Designing a minibinder against a Clostridium phage-related protein

The target is a phage-related protein from Clostridium, possibly a single domain of it.

Target sequence: MKDKYTFPAVFEREENQYCVNFPDLGCATFGDNLDEAMYMAKDLLEGYLWGLEDEGEKIPAATNPEDVKVTKGQFVVPITAHMVDIRNEMMNKSVNKNVTLPRWLNKIAEENKINFSQVLQSAIKERLNIRN

Starting binder, 79 residues: SDAEKIARALRQAPIESPDGDVEKLKKRRLSVALDKFLERQPGNTYTFEAFTRERTYRLRGRLEDDGSLYIEEIEEIDQ

Predicted structure:
């Protein structure tokens, strides 16, 4: 599993906007200006590759920028994904867990305005000796 | 590419939906990925993902000849 991937993106200006696609990956995005399009291209690449990693799918080989076929008005920009930050970001996202409690315990907890999520997190960390 | 056509339709062209909630997607910084769940159906219908880092939507829609996109289904999915 690599920490960095570089893929060619094809940019095309349409009026005052830029369309961006990655020919190797079948994904696309856009920006209202070049700076936004560059941001969105990196954001898309990192998110898409993370999705492939999370699903256990193979990341395809990148085409060299000079080998990408473009038409008039298009240009190629190599985009680099840095995978460490997005992996950490996605692992820190909250997930829903469906749990059940004895009715008497749930009643007491609600009457005392217990934060179930916070208590559950603390209990898991303590059980597993996780300090953060 | 088909992903590029759909991304353009989500951004620029009118989007029609039975529920009317899809117009909020046009104002988001969204990206489109077809290859993860790409399913092309008869009638120029696509199943695709549109996403940010915070949210992912799975959509089924029909791309009309005039470039408009009619969304038949939308489901927010967990990442």
């Amino acid at each position: 599993m690599k920490d960095k991937y570089t893929f060619p993106a094809v940019f095309e200006r349409e009026e005052n906007q830029y369309c961006v696609n990655f020919p190797d990956l079948g994904c696309a995005t856009f920006g209202d200006n070049l700076d936004e399009a560059m941001y969105m291209a990196k954001d898309l690449l990192e998110g898409y590759l993370w999705g492939l990693e999370d699903e256990g799918e193979k990341i395809p080989a990148a085409t060299n920028p000079e080998d990408v076929k473009v038409t008039k008005g298009q240009f190629v920009v190599p985009i680099t994904a840095h995978m460490v930050d997005i992996r950490n970001e996605m692992m820190n996202k909250s997930v829903n867990k469906n749990v059940t409690l004895p009715r008497w315990l749930n009643k007491i907890a609600e009457e005392n305005k217990i934060n179930f999520s916070q208590v559950l997190q603390s209990a898991i960390k303590e059980r597993l000796n996780i300090r953060n | 590419s088909d992903a590029e056509k759909i991304a353009r339709a989500l951004r620029q062209a009118p989007i029609e939906s039975p529920d009317g909630d899809v117009e909020k997607l046009k104002k988001r910084r969204l990206s489109v990925a077809l290859d993860k769940f790409l399913e092309r159906q008869p009638g120029n219908t696509y199943t695709f993902e549109a996403f940010t880092r915070e949210r992912t939507y799975r959509l089924r829609g029909r791309l009309e000849d005039d470039g408009s996109l009619y969304i038949e289904e939308i489901e927010e999915i967990d990442q």

The site on the target includes a strand running from Gly26 to Gly31, a helix bearing Glu36, Asp43, Leu44 and Glu46, and a stretch from Ile86 to Lys93. All structures and binding effects here come from computation, not experiment. Mutations are always in the binder, and each mutant is built on and compared with the best design so far.

Mutant 1. What do Arg29Leu and Val32Tyr do? Result: The modelled interface deteriorates, and no reliable binding arrangement emerges. Leucine cannot keep arginine's salt bridge to target Glu36, and tyrosine adds bulk where the binder's backbone pairs with target Ala28. Either could be responsible.

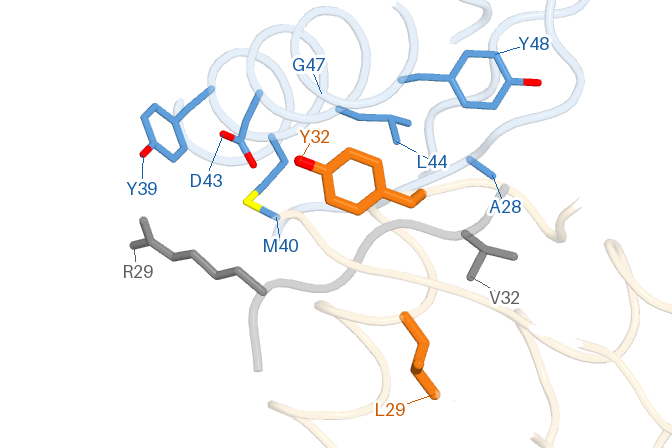
Val32Tyr and Arg29Leu near target Ala28, Met40 and Leu44, with old side chains gray, new ones orange and target residues blue. The close-ups each come from a single predicted structure, whose polar contacts are dashed; the text goes by what most predictions agree on, which may be fewer bonds.

Mutant 2. How do Glu4Leu, Arg11Ile, Leu34Phe and Asp35Trp fare? Result: The modelled interface deteriorates, leaving the binder's position uncertain. Arg11 gives up its salt bridge to target Asp32, while aromatic rings near target Gly26 may crowd the strand pairing.

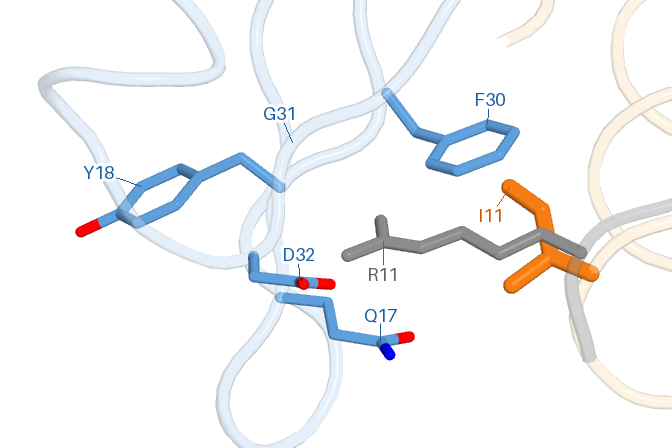
Arg11Ile, overlaid on the earlier pose, near target Gln17, Phe30 and Asp32.

Mutant 3. What about Glu4Val alone? Result: The modelled interface improves, and Val4 is kept. The glutamate in the binder's first helix sat near target Glu12 and Glu14, whereas valine rests against target Cys19 and Asn21. Trading charge repulsion for close packing probably explains the gain.

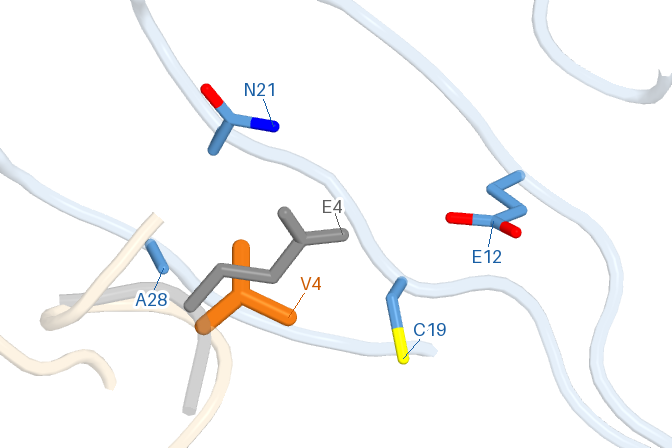
Glu4Val near target Glu12, Cys19 and Asn21.

Mutant 4. What follows from Arg11Ile, Phe51Tyr, Asp78Gln and Gln79Glu? Result: The modelled interface deteriorates sharply, with no dependable placement. Isoleucine cannot reproduce Arg11's polar bonds to target Gln17 and Asp32, and tyrosine adds a hydroxyl to the ring that touched target Leu44. The blame cannot be divided.

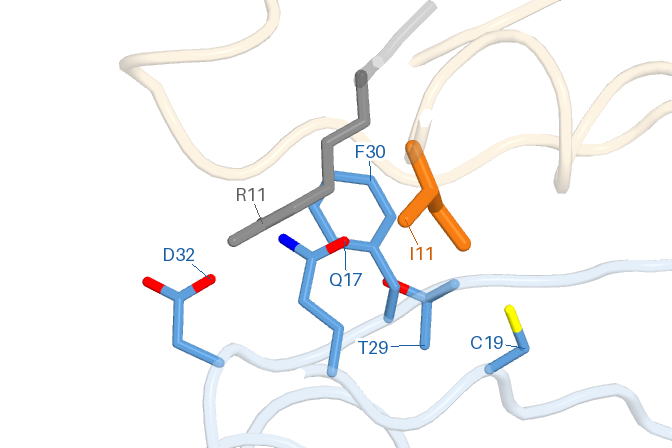
Arg11Ile near target Gln17, Phe30 and Asp32.

Mutant 5. How does the binder respond to Ala3Val and Ala33Ser? Result: Its modelled interface improves, and both mutations carry forward. Valine extends the helix's contact from target Cys27 to Gly26 and Ala28. Serine, on the binder's first strand, keeps target Tyr48 and adds Cys27. These small enlargements may together make a snugger fit.

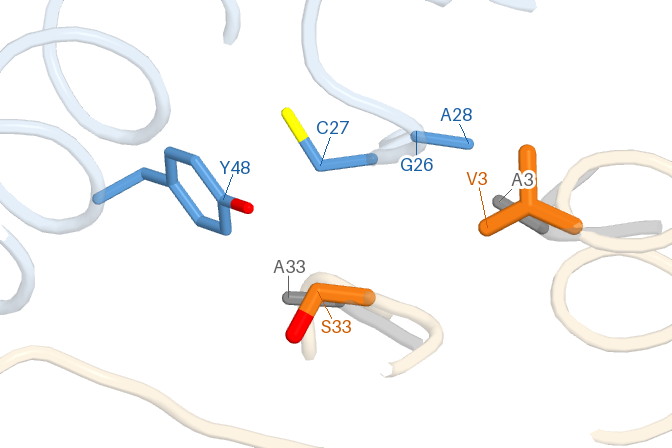
Ala3Val and Ala33Ser near target Gly26, Cys27, Ala28 and Tyr48.

Mutant 6. What does the charge reversal Lys24Glu do? Result: The modelled interface is essentially unchanged, and Lys24 stays. Neither side chain at this position in the second helix has lasting contact with the target, which probably explains the indifference.

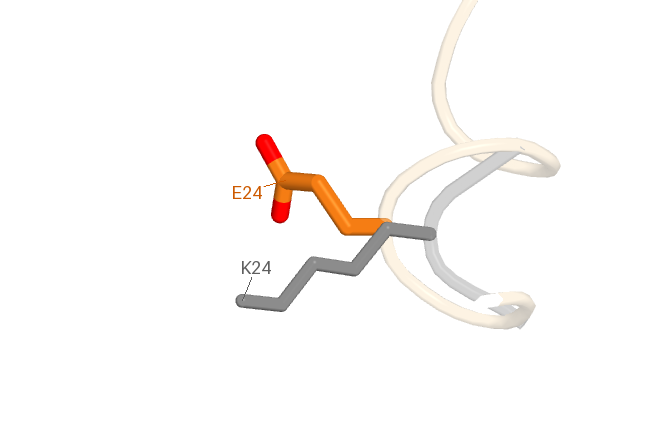
Lys24Glu, with no target residue close enough to draw.

Mutant 7. And Ala7Tyr with Leu34Lys? Result: The modelled interface deteriorates greatly, and the binder finds no convincing position. Ala7 lay against target Phe30, perhaps leaving little room for a ring. Lysine also puts a charge beside the backbone bond to target Gly26.

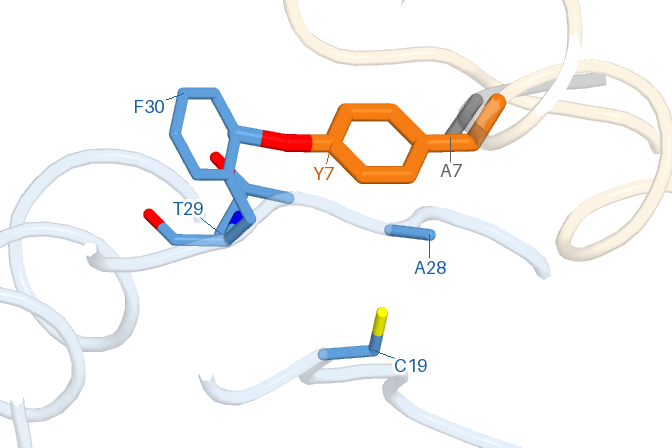
Ala7Tyr near target Cys19, Ala28 and Phe30.

Mutant 8. What happens with Arg29Met, Leu34Ile, Arg53His and Glu54Met? Result: The modelled interface deteriorates severely. Arg53, in a binder loop, formed salt bridges with target Asp43, Glu46 and Glu89; histidine only grazes Asp43. Met29 loses the bridge to target Glu36, while Ile34 keeps its backbone bond. Met54's new contacts with target Met90 and Lys93 apparently cannot offset the lost charge pairing.

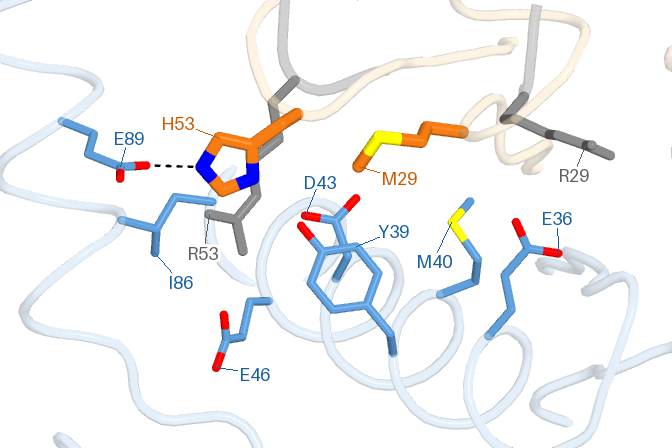
Arg53His and Arg29Met near target Glu36, Asp43, Glu46 and Glu89.

Mutant 9. Where do Arg11Met and Glu54Val lead? Result: The modelled interface holds about level, and neither mutation is kept. Methionine loses the salt bridge to target Asp32 but lies along target Glu14, Gln17, Cys19 and Phe30, and binder Arg8 gains a bridge to target Glu12. These gains may balance the loss. Position 54 remains marginal.

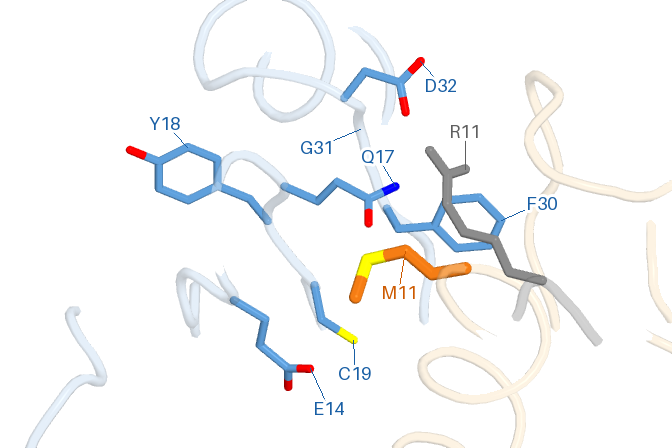
Arg11Met near target Glu14, Gln17, Cys19, Phe30 and Asp32.

Mutant 10. What is the effect of Val4Thr, Ala7Arg, Arg53Ile and Gln79Met? Result: A steep deterioration of the modelled interface follows, with no trustworthy arrangement. Isoleucine cannot pair with Arg53's acidic partners, methionine cannot replace Gln79's hydrogen bond to target Lys93, and Arg7 may crowd target Phe30. No single cause is isolated.

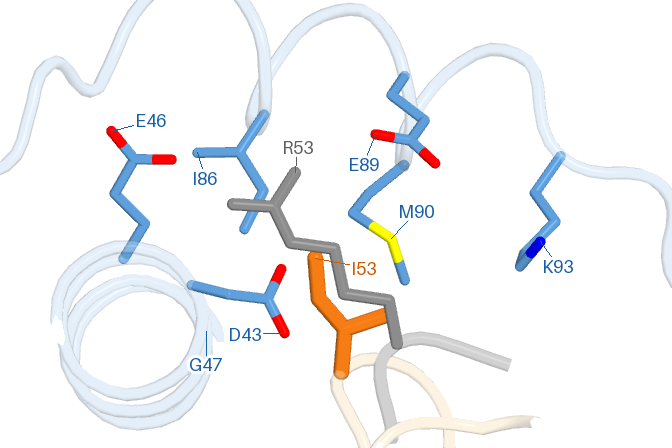
Arg53Ile near target Asp43, Glu46, Glu89 and Lys93.

Mutant 11. How about Arg11Tyr, Val32Glu, Phe51Tyr and Arg53Asn? Result: The modelled interface deteriorates drastically, and the binder's placement is unresolved. Removing two arginines and adding a glutamate makes the binder more negative, plausibly a poor match for this acidic site.

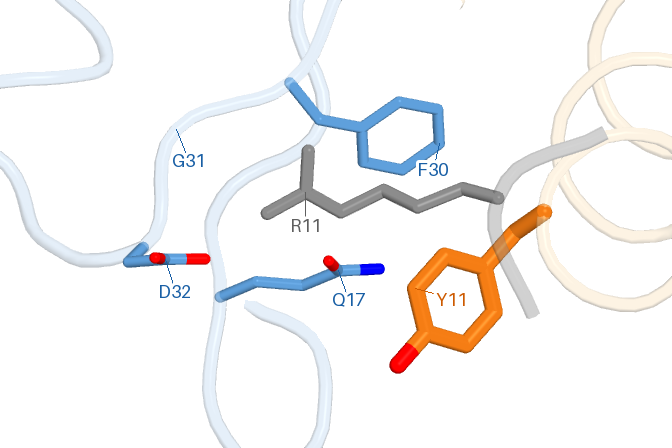
Arg11Tyr, overlaid on the earlier pose, near target Gln17, Phe30 and Asp32.

Mutant 12. What does Arg53Leu do by itself? Result: The modelled interface deteriorates sharply. Leucine makes no sustained contact, so the salt bridges to target Asp43, Glu46 and Glu89 vanish. Binder Ser31 and Phe51 also leave target Leu44. This single mutation suggests that Arg53 anchors the surrounding interface too.

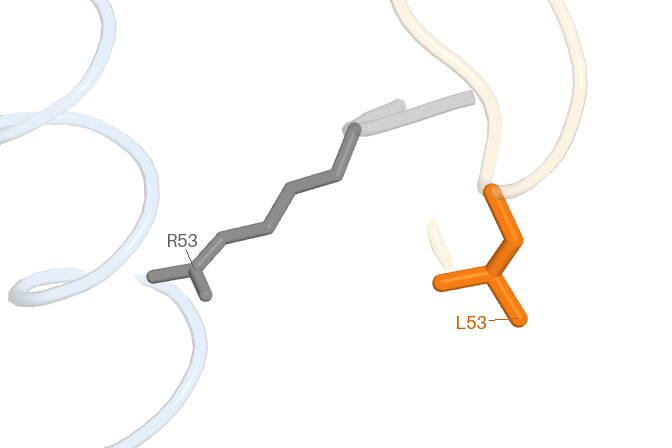
Arg53Leu, with the old binder overlaid on the new pose and no target residue close enough to draw.

Mutant 13. What comes of Pro14Asn and Arg29Lys? Result: The modelled interface improves, and both are adopted. Lysine gives up target Met40 but bridges to target Asp32 as well as Glu36. Binder Arg11 now also reaches target Glu36 and the backbone of Phe30. This richer polar network may help, although Asn14, away from the target, could contribute indirectly.

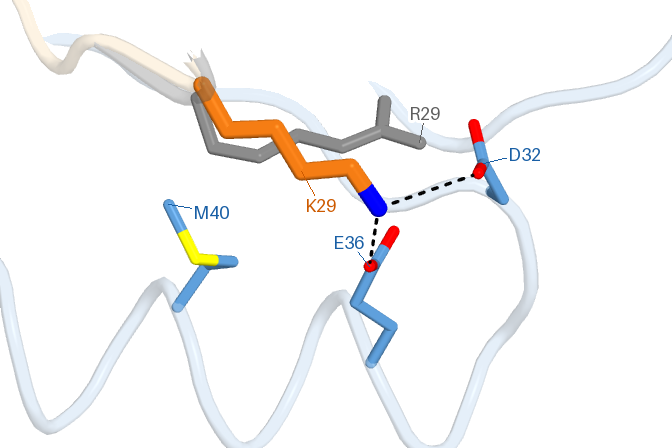
Arg29Lys near target Asp32, Glu36 and Met40.

Mutant 14. How do Ala7Trp, Arg8Tyr, Arg11Trp and Arg53Asn perform? Result: The modelled interface deteriorates heavily, with no credible docking. Large rings replace the helix residues around target Phe30, and the salt bridges of all three arginines are forfeited. Crowding and lost charge are both plausible causes.

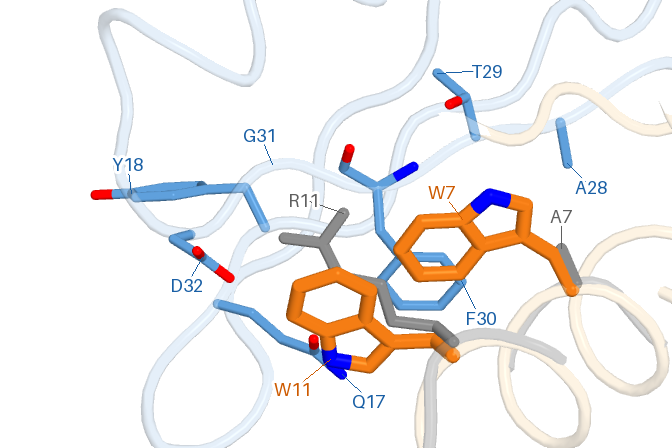
Arg11Trp and Ala7Trp, overlaid on the earlier pose, near target Ala28, Phe30 and Asp32.

Mutant 15. What about Glu16Ser, Phe37Asn, Thr52Asn and Ile77Val? Result: The modelled interface improves, and all four carry forward. None of these positions touches the target consistently, before or after, so the contacts do not explain the gain.

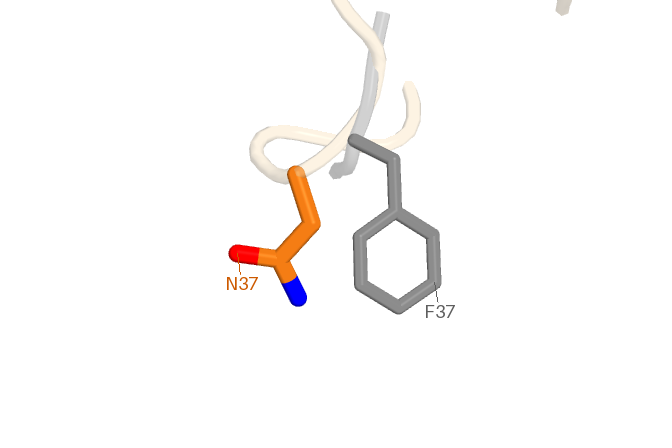
Phe37Asn, with no target residue close enough to draw.

Mutant 16. What do Ala7Val, Lys29Gln, Lys36Leu and Arg53Lys bring? Result: The modelled interface deteriorates. The binder shifts, and Lys53, though positive, holds none of arginine's contacts. Gln29 exchanges its salt bridges for a hydrogen bond to the backbone of target Phe30, while Val7 adds target Thr29. Charge alone may not suffice at position 53, though the other mutations cloud that inference.

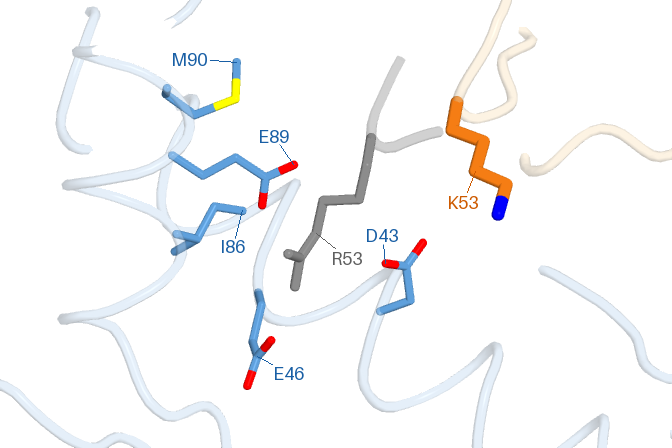
Arg53Lys near target Asp43, Glu46 and Glu89.

Mutant 17. And Phe51Val with Gln79Met? Result: Here the modelled interface deteriorates greatly. Valine, on the binder's second strand, seems too short to reach target Leu44. Methionine at the chain's end loses glutamine's contact with target Met90 and hydrogen bond to target Lys93. Either loss could matter.

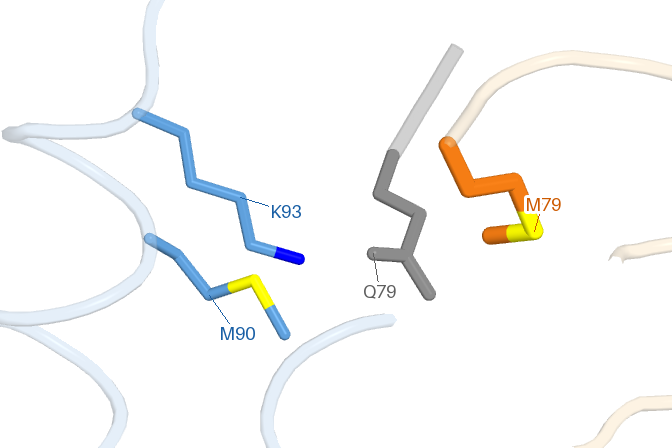
Gln79Met near target Met90 and Lys93.

Mutant 18. What happens with Arg8Tyr, Lys29Trp, Ser31Val and Leu34Tyr? Result: The modelled interface deteriorates severely. Tyr8 trades a salt bridge to target Glu14 for a hydrogen bond to Glu15, and Trp29 lies against target Glu36 and Met40 without charge pairing. Val31 loses serine's hydrogen bond to target Thr29, while Tyr34 retains its backbone bond. The lost polar bonds probably outweigh the new packing.

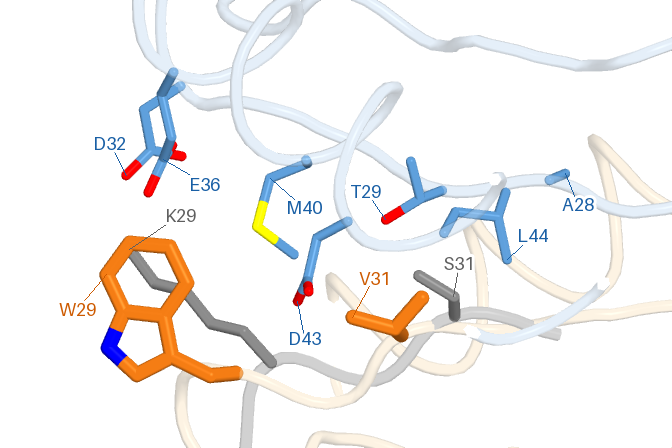
Ser31Val and Lys29Trp near target Thr29, Asp32, Glu36 and Leu44.

The best design overall is mutant 15, with a confidently predicted interface that is far better than the starting one. It carries Ala3Val, Glu4Val, Pro14Asn, Glu16Ser, Arg29Lys, Ala33Ser, Phe37Asn, Thr52Asn and Ile77Val.

Final sequence: SDVVKIARALRQANISSPDGDVEKLKKRKLSVSLDKNLERQPGNTYTFEAFNRERTYRLRGRLEDDGSLYIEEIEEVDQ

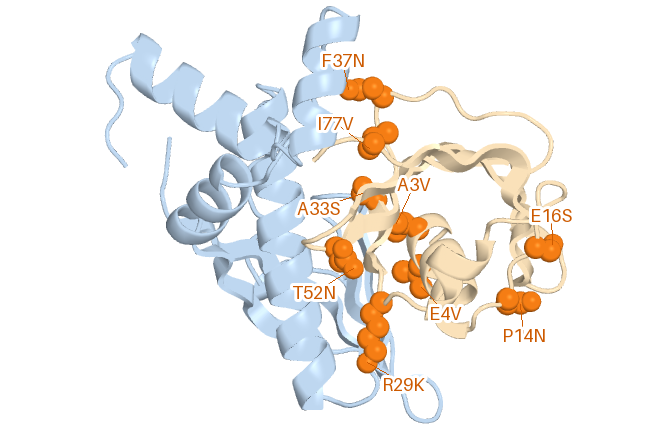
The whole final complex, with the target pale blue, the binder pale orange and side chains that differ from the start as orange spheres.

So what does this target want? The predictions favor positive side chains facing its acidic patches. The clearest case is binder Arg53, against target Asp43, Glu46 and Glu89. Binder Lys29 and Arg11 meet target Asp32 and Glu36, although methionine appears tolerable at 11, and Arg8 meets target Glu14.

They also favor compact residues at the close-fitting positions: valine at binder 3 and 4, alanine at 7, and serine at 31 and 33. The backbones of binder Val32 and Leu34 pair with target Ala28 and Gly26, while Phe51 covers target Leu44 and Gln79 hydrogen-bonds to target Lys93.

The predictions argue against an acid at binder position 4 and against replacing Arg53. On weaker evidence from combined mutations, they also discourage bulky residues at 7, aromatic rings at 11 or along the pairing strand, removing the charge at 29, and shrinking Phe51.